Engineer: The target is the Holliday junction resolvase RecU from Dethiosulfovibrionaceae, possibly just one domain of it: MARRGYRFEHEIDRVIAYLGSCGIHGHKNHARRTVDGVFLEGEPFDYEVFSNGKLHCFDAKESKTARWSLKNAKPAQVNALIQCANHGAEAYFLVHFEGSGVRRFDAEQVKAAMAAGKTFLTADEGRPWDWEELTGSRGSRKNTA

The starting design is an antibody Fv, with each chain numbered sequentially: VH: QVQLQQSDAELVKPGASVKISCKASGYTFTAFEMHWVKQKPEQGLEWIGYINPYDGSTKYNEKFKGKATLTADKSSSTAYMQLNSLTSEDSAVYFCKMQAIGYWGQGTTLTVSS VL: DIVMTQSQKFMSTSLGNRVSVTCKASQNILYLIAWFQQKPGQSPKTLIYSRTKRQSGVPDRFTGSGSGTDFTLTINNVQSEDLAEYFCQQEFDPPYTFGGGTKLEIK

In silico complex, binder last:
């Protein structure tokens, strides 16, 4: 399914709408305009979800191969997500890999990889993603064994 | 405990309009969408649409655009569905419901009879 | 529109048995499926939402499973009060369509 960022974005949009039906607050950050129409720069990440007393801050990326280029993780995004994590949020990237599905990479993991001079992360280095994590109960279930 | 209490059964003539109510209690009314469903024995269950009581925004099944109009009154925690230009095909039981964490109203029977 | 198919219109079983009601979606709906029970003359009642989560007050003998396009409601230790019709609904993309229903008879 070719490079279609809006396809993965559509999937996320539908999940966020559904979470609203569960009473779970989530939203997608958009470009903001001042009253004079100037776009604000520096949006650090696209999505926020507050579920079971925990804030999730994340950004969505796509890769056509099993290697996610870290060029696509802007330093400003990574640093903003780390700030969220420092205040107790779960902060991560969701990367849709063609052929490998959606994987979660914690912001600290990404920062460490960049500091080590790595230029990519592989799908296997990410955790398999389960959308039910955004609707799950606190501490009642773990998707990893 | 969450309750969705719907208005009483209606018997109406073709061409008329009817307004069915759904009064919510036991939760924060404005925090959840209110959905509406039609049930006929031969056609099963059909989703009509929803209203977001917080901002009044709606989404309709295309089949029901122009037939149904959804509104909400925050002060009374009540959602409404108005059905217009009634025909015998509109005779059904109508439910309000919540998605996901799903509670259902008891249903309102509409009979359109000449 | 997403089509939800319940291929078994009727099912018959005995008390204490295990039955499975299936529902197939015409496209991937992730985990956004709900299951309802409707007894004659009553409104539907939600049994399962988010594929696996039981609604408050629903006995643990009702379980949901599946993924993507293929979903199952399992009723263990069937009781006489389980005589009802069972529906699935996808809650992924509007219009939020229902399956045609499966009527469970208990003999």
């Amino acid at each position: 399914m070719a490079r279609r960022g809006y396809r993965f974005e559509h999937e996320i949009d539908r999940v966020i709408a559904y979470l609203g039906s569960c009473g779970i607050h989530g939203h997608k950050n958009h470009a903001r305009r001042t009253v004079d129409g100037v776009f604000l720069e520096g949006e650090p990440f696209d999505y926020e979800v507050f579920s079971n007393g925990k804030l999730h801050c994340f950004d969505a990326k796509e890769s056509k191969t099993a290697r996610w280029s870290l060029k696509n993780a802007k330093p400003a995004q990574v640093n903003a997500l780390i700030q969220c994590a420092n205040h107790g949020a779960e902060a991560y990237f969701l990367v849709h890999f063609e052929g490998s599905g959606v994987r979660r990479f914690d912001a600290e993991q990404v920062k460490a990889a960049m500091a080590a001079g790595k230029t990519f992360l592989t799908a296997d280095e990410g955790r398999p993603w389960d959308w039910e994590e955004l609707t799950g109960s606190r501490g009642s279930r773990k998707n990893t064994a | 405990q969450v309750q969705l209490q719907q208005s009483d059964a209606e018997l109406v003539k073709p061409g008329a309009s009817v307004k069915i109510s759904c009064k919510a209690s036991g939760y924060t009314f404005t925090a959840f969408e209110m959905h509406w469903v039609k049930q006929k024995p031969e056609q099963g269950l059909e989703w009509i649409g929803y209203i977001n009581p917080y901002d009044g925004s709606t989404k309709y099944n295309e089949k029901f655009k122009g037939k149904a109009t959804l509104t909400a009154d925050k002060s009374s925690s009540t959602a409404y569905m108005q059905l217009n230009s009634l025909t015998s095909e509109d005779s059904a039981v109508y439910f309000c419901k919540m998605q996901a964490i799903g509670y259902w109203g008891q249903g309102t029977t509409l009979t359109v009879s000449s | 529109d997403i089509v939800m198919t319940q291929s078994q219109k009727f099912m018959s079983t005995s008390l204490g048995n295990r039955v499975s009601v299936t529902c197939k979606a015409s496209q991937n709906i992730l985990y956004l499926i709900a299951w309802f029970q409707q007894k004659p003359g009553q409104s539907p009642k939600t049994l399962i939402y988010s594929r696996t989560k039981r609604q408050s007050g629903v006995p643990d003998r009702f379980t949901g499973s599946g993924s993507g396009t293929d979903f199952t409601l399992t009723i263990n230790n069937v009781q006489s009060e389980d005589l009802a019709e069972y529906f699935c609904q996808q809650e992924f993309d509007p219009p939020y369509t229902f399956g045609g229903g499966t009527k469970l008879e208990i003999k």

How does it sit?

Analyst: All structures and outcomes here come from a predictive model, so real binding may differ. The Fv covers a mostly helical patch. Target Tyr18 lies against heavy Ala100 and light Leu32 and Glu91, and hydrogen-bonds with light Ser50. Target Arg14 meets light Phe92, Asp93 and Tyr96 in CDR-L3. Heavy Phe32, Ala100 and Ile101 cover target Ser21 to Gly23, while CDR-L1 and CDR-L2 reach target Glu11, Trp131, Glu132 and Thr135.

Engineer: The first candidate is heavy p.Ile101Gly + light p.Phe92Trp. Ile101, in CDR-H3, rests on target Cys22, and Phe92 lies against target Arg14 with a backbone hydrogen bond to it. What happens?

Analyst: The pair is expected to hurt, and the starting design stays. No reliable pose emerges. Glycine removes a hydrophobic side chain and tryptophan adds bulk, but their effects can't be separated.

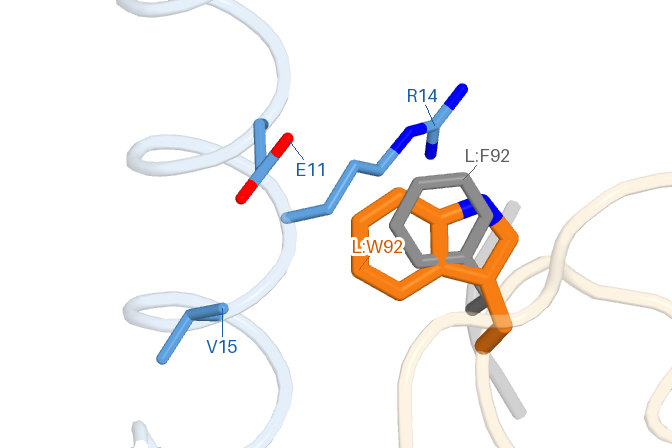
Light p.Phe92Trp near target Glu11, Arg14 and Val15, with the old side chain gray, the new one orange and target residues blue. Dashes in these pictures mark polar contacts in a single prediction; a bond that most other predictions lack is treated as absent in the text.

Engineer: What about light p.Asp93Ser? The aspartate forms a salt bridge with target Arg14.

Analyst: That is expected to hurt, so it is dropped. The model can't place this variant confidently. Serine is neutral, and losing the charge pairing is the likely cost.

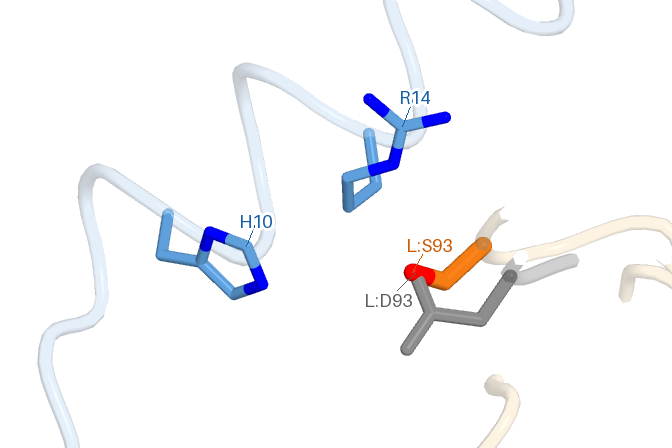
Light p.Asp93Ser with target His10 and Arg14.

Engineer: And light p.Glu91Ile, where the CDR-L3 glutamate leans on target Tyr18?

Analyst: It is expected to hurt as well, and Glu91 stays. The pose is uncertain, so I can only suggest that a rigid, branched side chain fits beside the ring less easily than flexible glutamate.

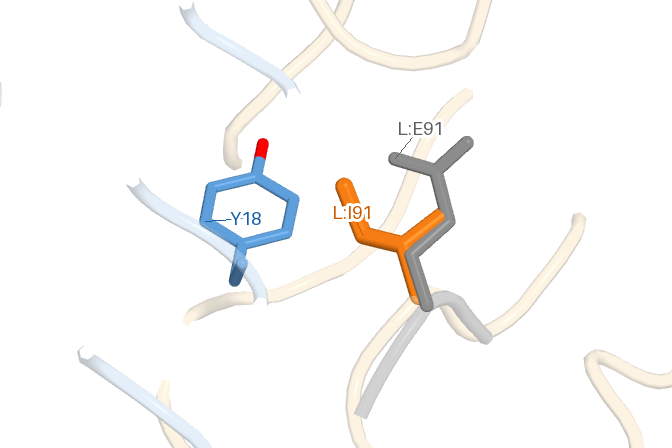
Light p.Glu91Ile, laid onto the earlier design's pose, with target Tyr18.

Engineer: Light p.Asp93Leu returns to the salt bridge with target Arg14. How does it fare?

Analyst: Leucine is expected to hurt and isn't kept. There is no trustworthy pose to inspect. It roughly resembles aspartate in shape but has no charge, which again suggests that the arginine favors an acidic partner.

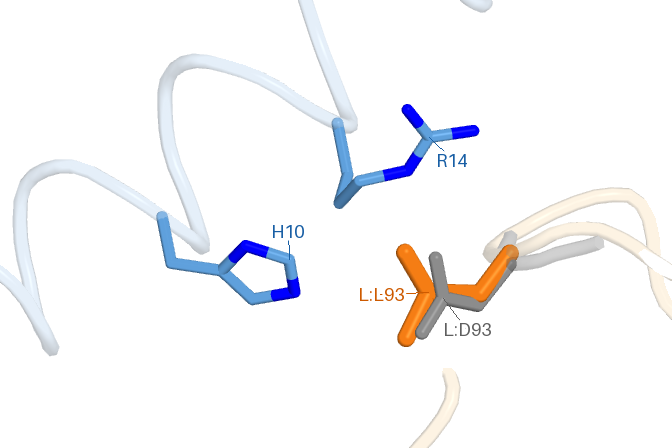
Light p.Asp93Leu, laid onto the earlier design's pose, with target His10 and Arg14.

Engineer: In CDR-L2, light Arg51 makes a salt bridge with target Glu132. What does light p.Arg51Lys do?

Analyst: This swap is expected to help, giving a new best design so far. Lysine keeps the same salt bridge, so the contacts don't explain the gain. Its smaller charged tip may simply fit more easily.

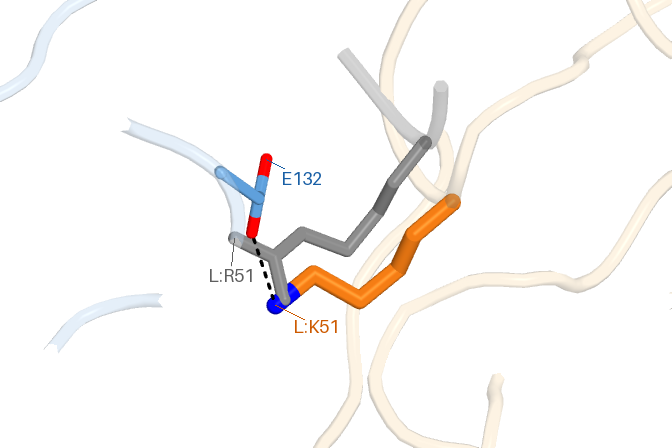
Light p.Arg51Lys with target Glu132.

Engineer: Building on that, consider light p.Phe92Val. The phenylalanine now touches target Glu11 as well as Arg14, and retains its backbone hydrogen bond to Arg14.

Analyst: Valine is expected to hurt badly, so Phe92 remains. No dependable pose is found. An aromatic ring offers a broad face for arginine to lie against, which a short, branched side chain probably can't replace.

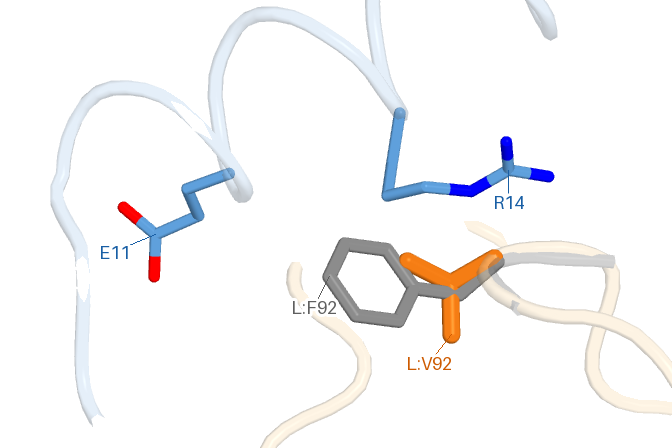
Light p.Phe92Val, laid onto the earlier design's pose, with target Glu11 and Arg14.

Engineer: Next is heavy p.Ala31Lys + light p.Tyr31Phe, in CDR-H1 and CDR-L1. The alanine only grazes target Gly20, while the tyrosine sits against target Trp131, Glu132 and Thr135.

Analyst: Together they are expected to help, and both join the best design so far. Heavy Lys31 still just brushes Gly20. Light Phe31 keeps the tyrosine's contacts and adds target Tyr18. Shedding the hydroxyl may let the ring settle among the target's aromatic residues, but neither swap appears alone, so neither can take the credit.

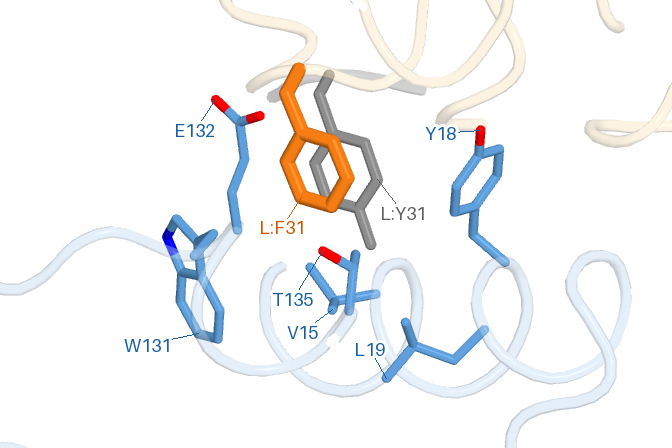
Light p.Tyr31Phe with target Val15, Tyr18, Leu19, Trp131, Glu132 and Thr135.

Engineer: How about heavy p.Glu33Asn + light p.Phe92Trp? Glu33, in CDR-H1, hardly reaches target Ser21, and Phe92 has its packing and backbone hydrogen bond with target Arg14.

Analyst: This combination is expected to hurt severely and is discarded. The model settles on no clear pose. Tryptophan features in both pairs that hurt, so it may be too large here, though the lost heavy-chain charge could also matter.

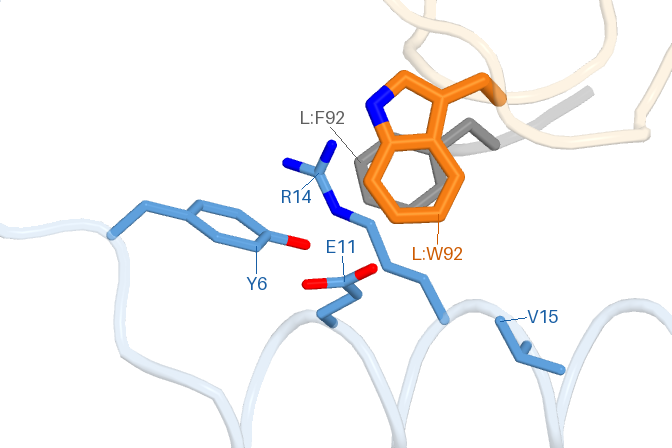
Light p.Phe92Trp with target Tyr6, Glu11, Arg14 and Val15.

Engineer: Light Thr52, in CDR-L2, makes only glancing contact with target Glu132. What comes of light p.Thr52Ser?

Analyst: It is expected to make little difference, so threonine stays. Serine does gain a hydrogen bond to Glu132. Perhaps that adds little because light Lys51 already pairs with the glutamate, and such bonds must compete with water.

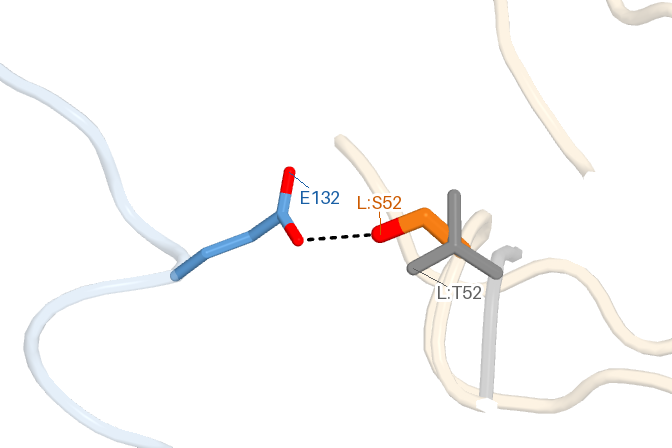
Light p.Thr52Ser with target Glu132.

Engineer: Then light p.Phe92Tyr, again replacing the ring that lies on target Arg14 and hydrogen-bonds to it through the backbone?

Analyst: Tyrosine is expected to help, and it enters the best design so far. It still rests against Arg14, although the backbone hydrogen bond no longer appears, so the contacts don't account for the improvement. Plausibly it preserves the ring that valine lacks, with less bulk than tryptophan and a hydroxyl suited to these charged surroundings.

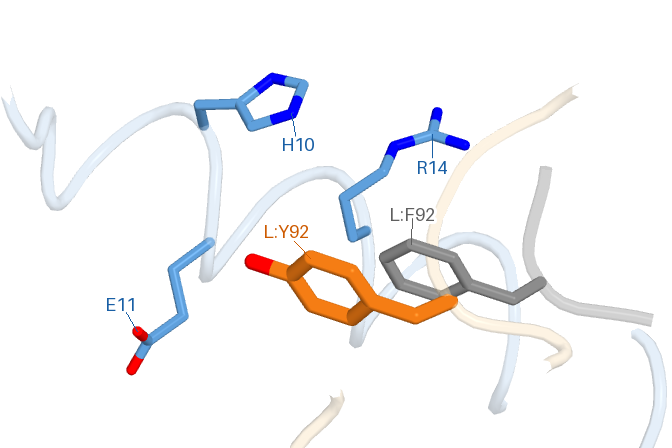
Light p.Phe92Tyr with target His10, Glu11 and Arg14.

Engineer: Heavy Gln99, in CDR-H3, just skims target Ser21. What about heavy p.Gln99His?

Analyst: The swap is expected to hurt and is left out. Histidine presses more closely on Ser21, but neighboring heavy Ala100 loses its contact with that serine. The ring may be displacing a better-fitting neighbor.

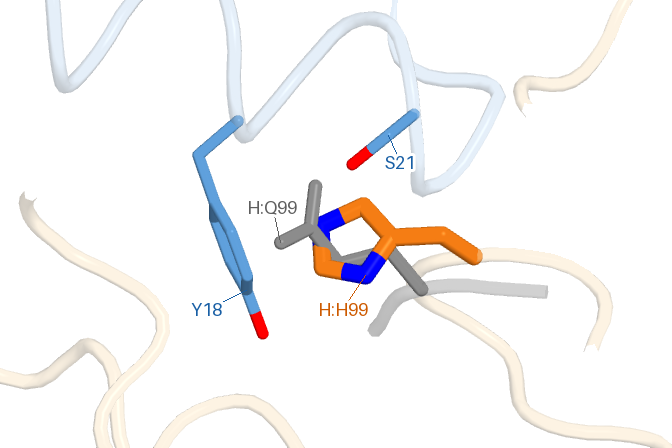
Heavy p.Gln99His with target Tyr18 and Ser21.

Engineer: And heavy p.Ala100Phe? That alanine nestles against target Tyr18, Ser21 and Cys22.

Analyst: It is expected to hurt a great deal, so alanine stays. The pose shifts, with Phe100 touching target Ala17, Tyr18 and Ser21 but not Cys22. Heavy Gln99 and the light Glu91 backbone gain hydrogen bonds to target Arg14, and light Tyr92 reaches target Glu11. However, heavy Phe32 leaves target Gly23, and Tyr18 loses both its packing with light Glu91 and its backbone hydrogen bond from light Ser50. The space seems too tight for a ring, and the new contacts evidently don't compensate.

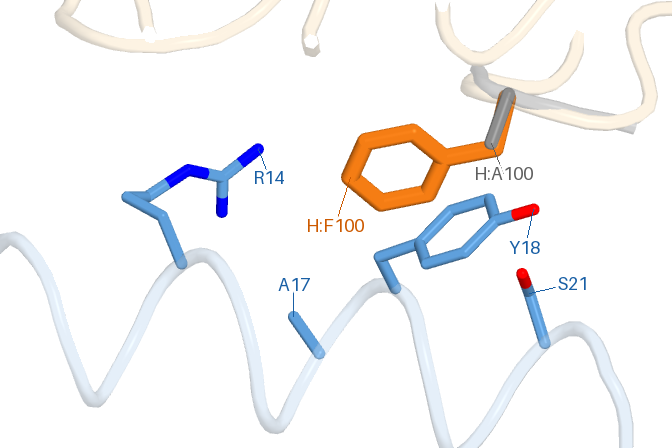
Heavy p.Ala100Phe, with the old binder laid onto the new pose, near target Arg14, Ala17, Tyr18 and Ser21.

Engineer: Light Ser50, in CDR-L2, hydrogen-bonds to target Tyr18 through both side chain and backbone. What does light p.Ser50Pro do?

Analyst: Proline is expected to hurt greatly and is set aside. The placement becomes unreliable. Proline has neither a hydroxyl nor a backbone NH, and it constrains the loop, so it probably disrupts the bonding to Tyr18.

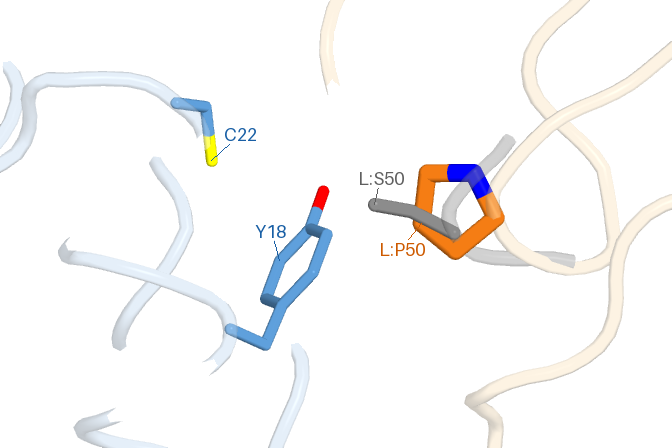
Light p.Ser50Pro with target Tyr18 and Cys22.

Engineer: What about light p.Asp93Tyr? In the best design so far, the aspartate both lies against target Arg14 and forms the salt bridge.

Analyst: This is expected to hurt, and Asp93 is retained. Tyrosine touches Arg14 without the salt bridge. Farther off, heavy Gln99 moves against target Ser21 as heavy Phe32 and Ala100 lose it, and light Lys51 loses its bridge to target Glu132. Serine, leucine and tyrosine differ widely but are all neutral, which points to the charge as what matters.

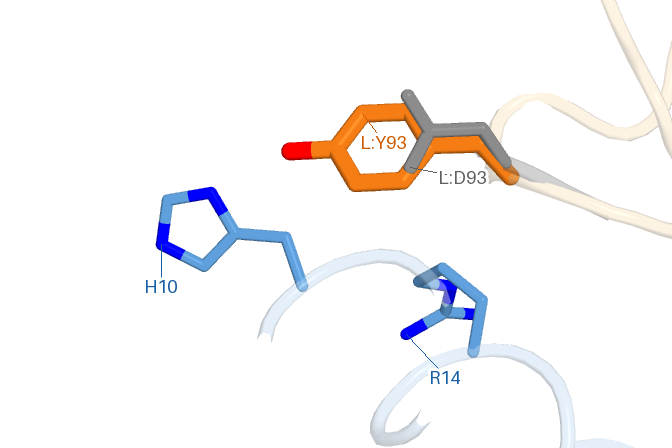
Light p.Asp93Tyr with target His10 and Arg14.

Engineer: And heavy p.Gly26Ala, at a CDR-H1 position with no consistent target contact?

Analyst: It is expected to be about neutral, so glycine stays. Alanine makes no lasting contact either, and its methyl group is probably too distant to matter.

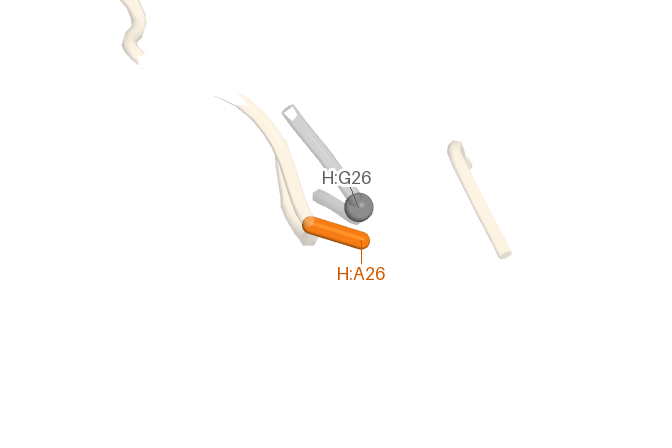
Heavy p.Gly26Ala, with no target residue close enough to be drawn.

Engineer: Which design comes out best overall?

Analyst: The one carrying heavy p.Ala31Lys + light p.Tyr31Phe + light p.Arg51Lys + light p.Phe92Tyr. It is predicted to be far better than the start, with a confidently modelled interface. Its sequence is: VH: QVQLQQSDAELVKPGASVKISCKASGYTFTKFEMHWVKQKPEQGLEWIGYINPYDGSTKYNEKFKGKATLTADKSSSTAYMQLNSLTSEDSAVYFCKMQAIGYWGQGTTLTVSS VL: DIVMTQSQKFMSTSLGNRVSVTCKASQNILFLIAWFQQKPGQSPKTLIYSKTKRQSGVPDRFTGSGSGTDFTLTINNVQSEDLAEYFCQQEYDPPYTFGGGTKLEIK

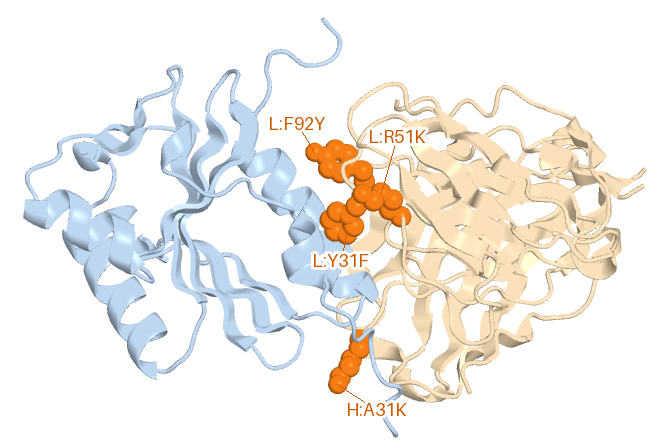
The whole final complex, with the target pale blue, the binder pale orange and side chains that differ from the start as orange spheres.

Engineer: So what does this target want from a binder?

Analyst: The predictions favor an interface built around target Arg14 and Tyr18. For Arg14, they favor aspartate at light 93 and a single aromatic ring at light 92, preferably tyrosine, with light Tyr96 supplying a hydrogen bond. For Tyr18, they favor hydrogen-bonding serine at light 50, glutamate at light 91 and small alanine at heavy 100, with light Leu32 alongside. Target Glu132 pairs with a positive charge at light 51, where lysine is preferred to arginine. Light Leu30 and Phe31 give hydrophobic cover around target Trp131, as heavy Phe32 and Ile101 do along target Ser21 to Gly23, though their individual contributions remain uncertain.

The predictions argue against neutral residues at light 93, valine and possibly tryptophan at light 92, isoleucine at light 91, proline at light 50, and rings at heavy 99 or 100. Overall, they favor modest changes that preserve the existing charge pairs and close fit.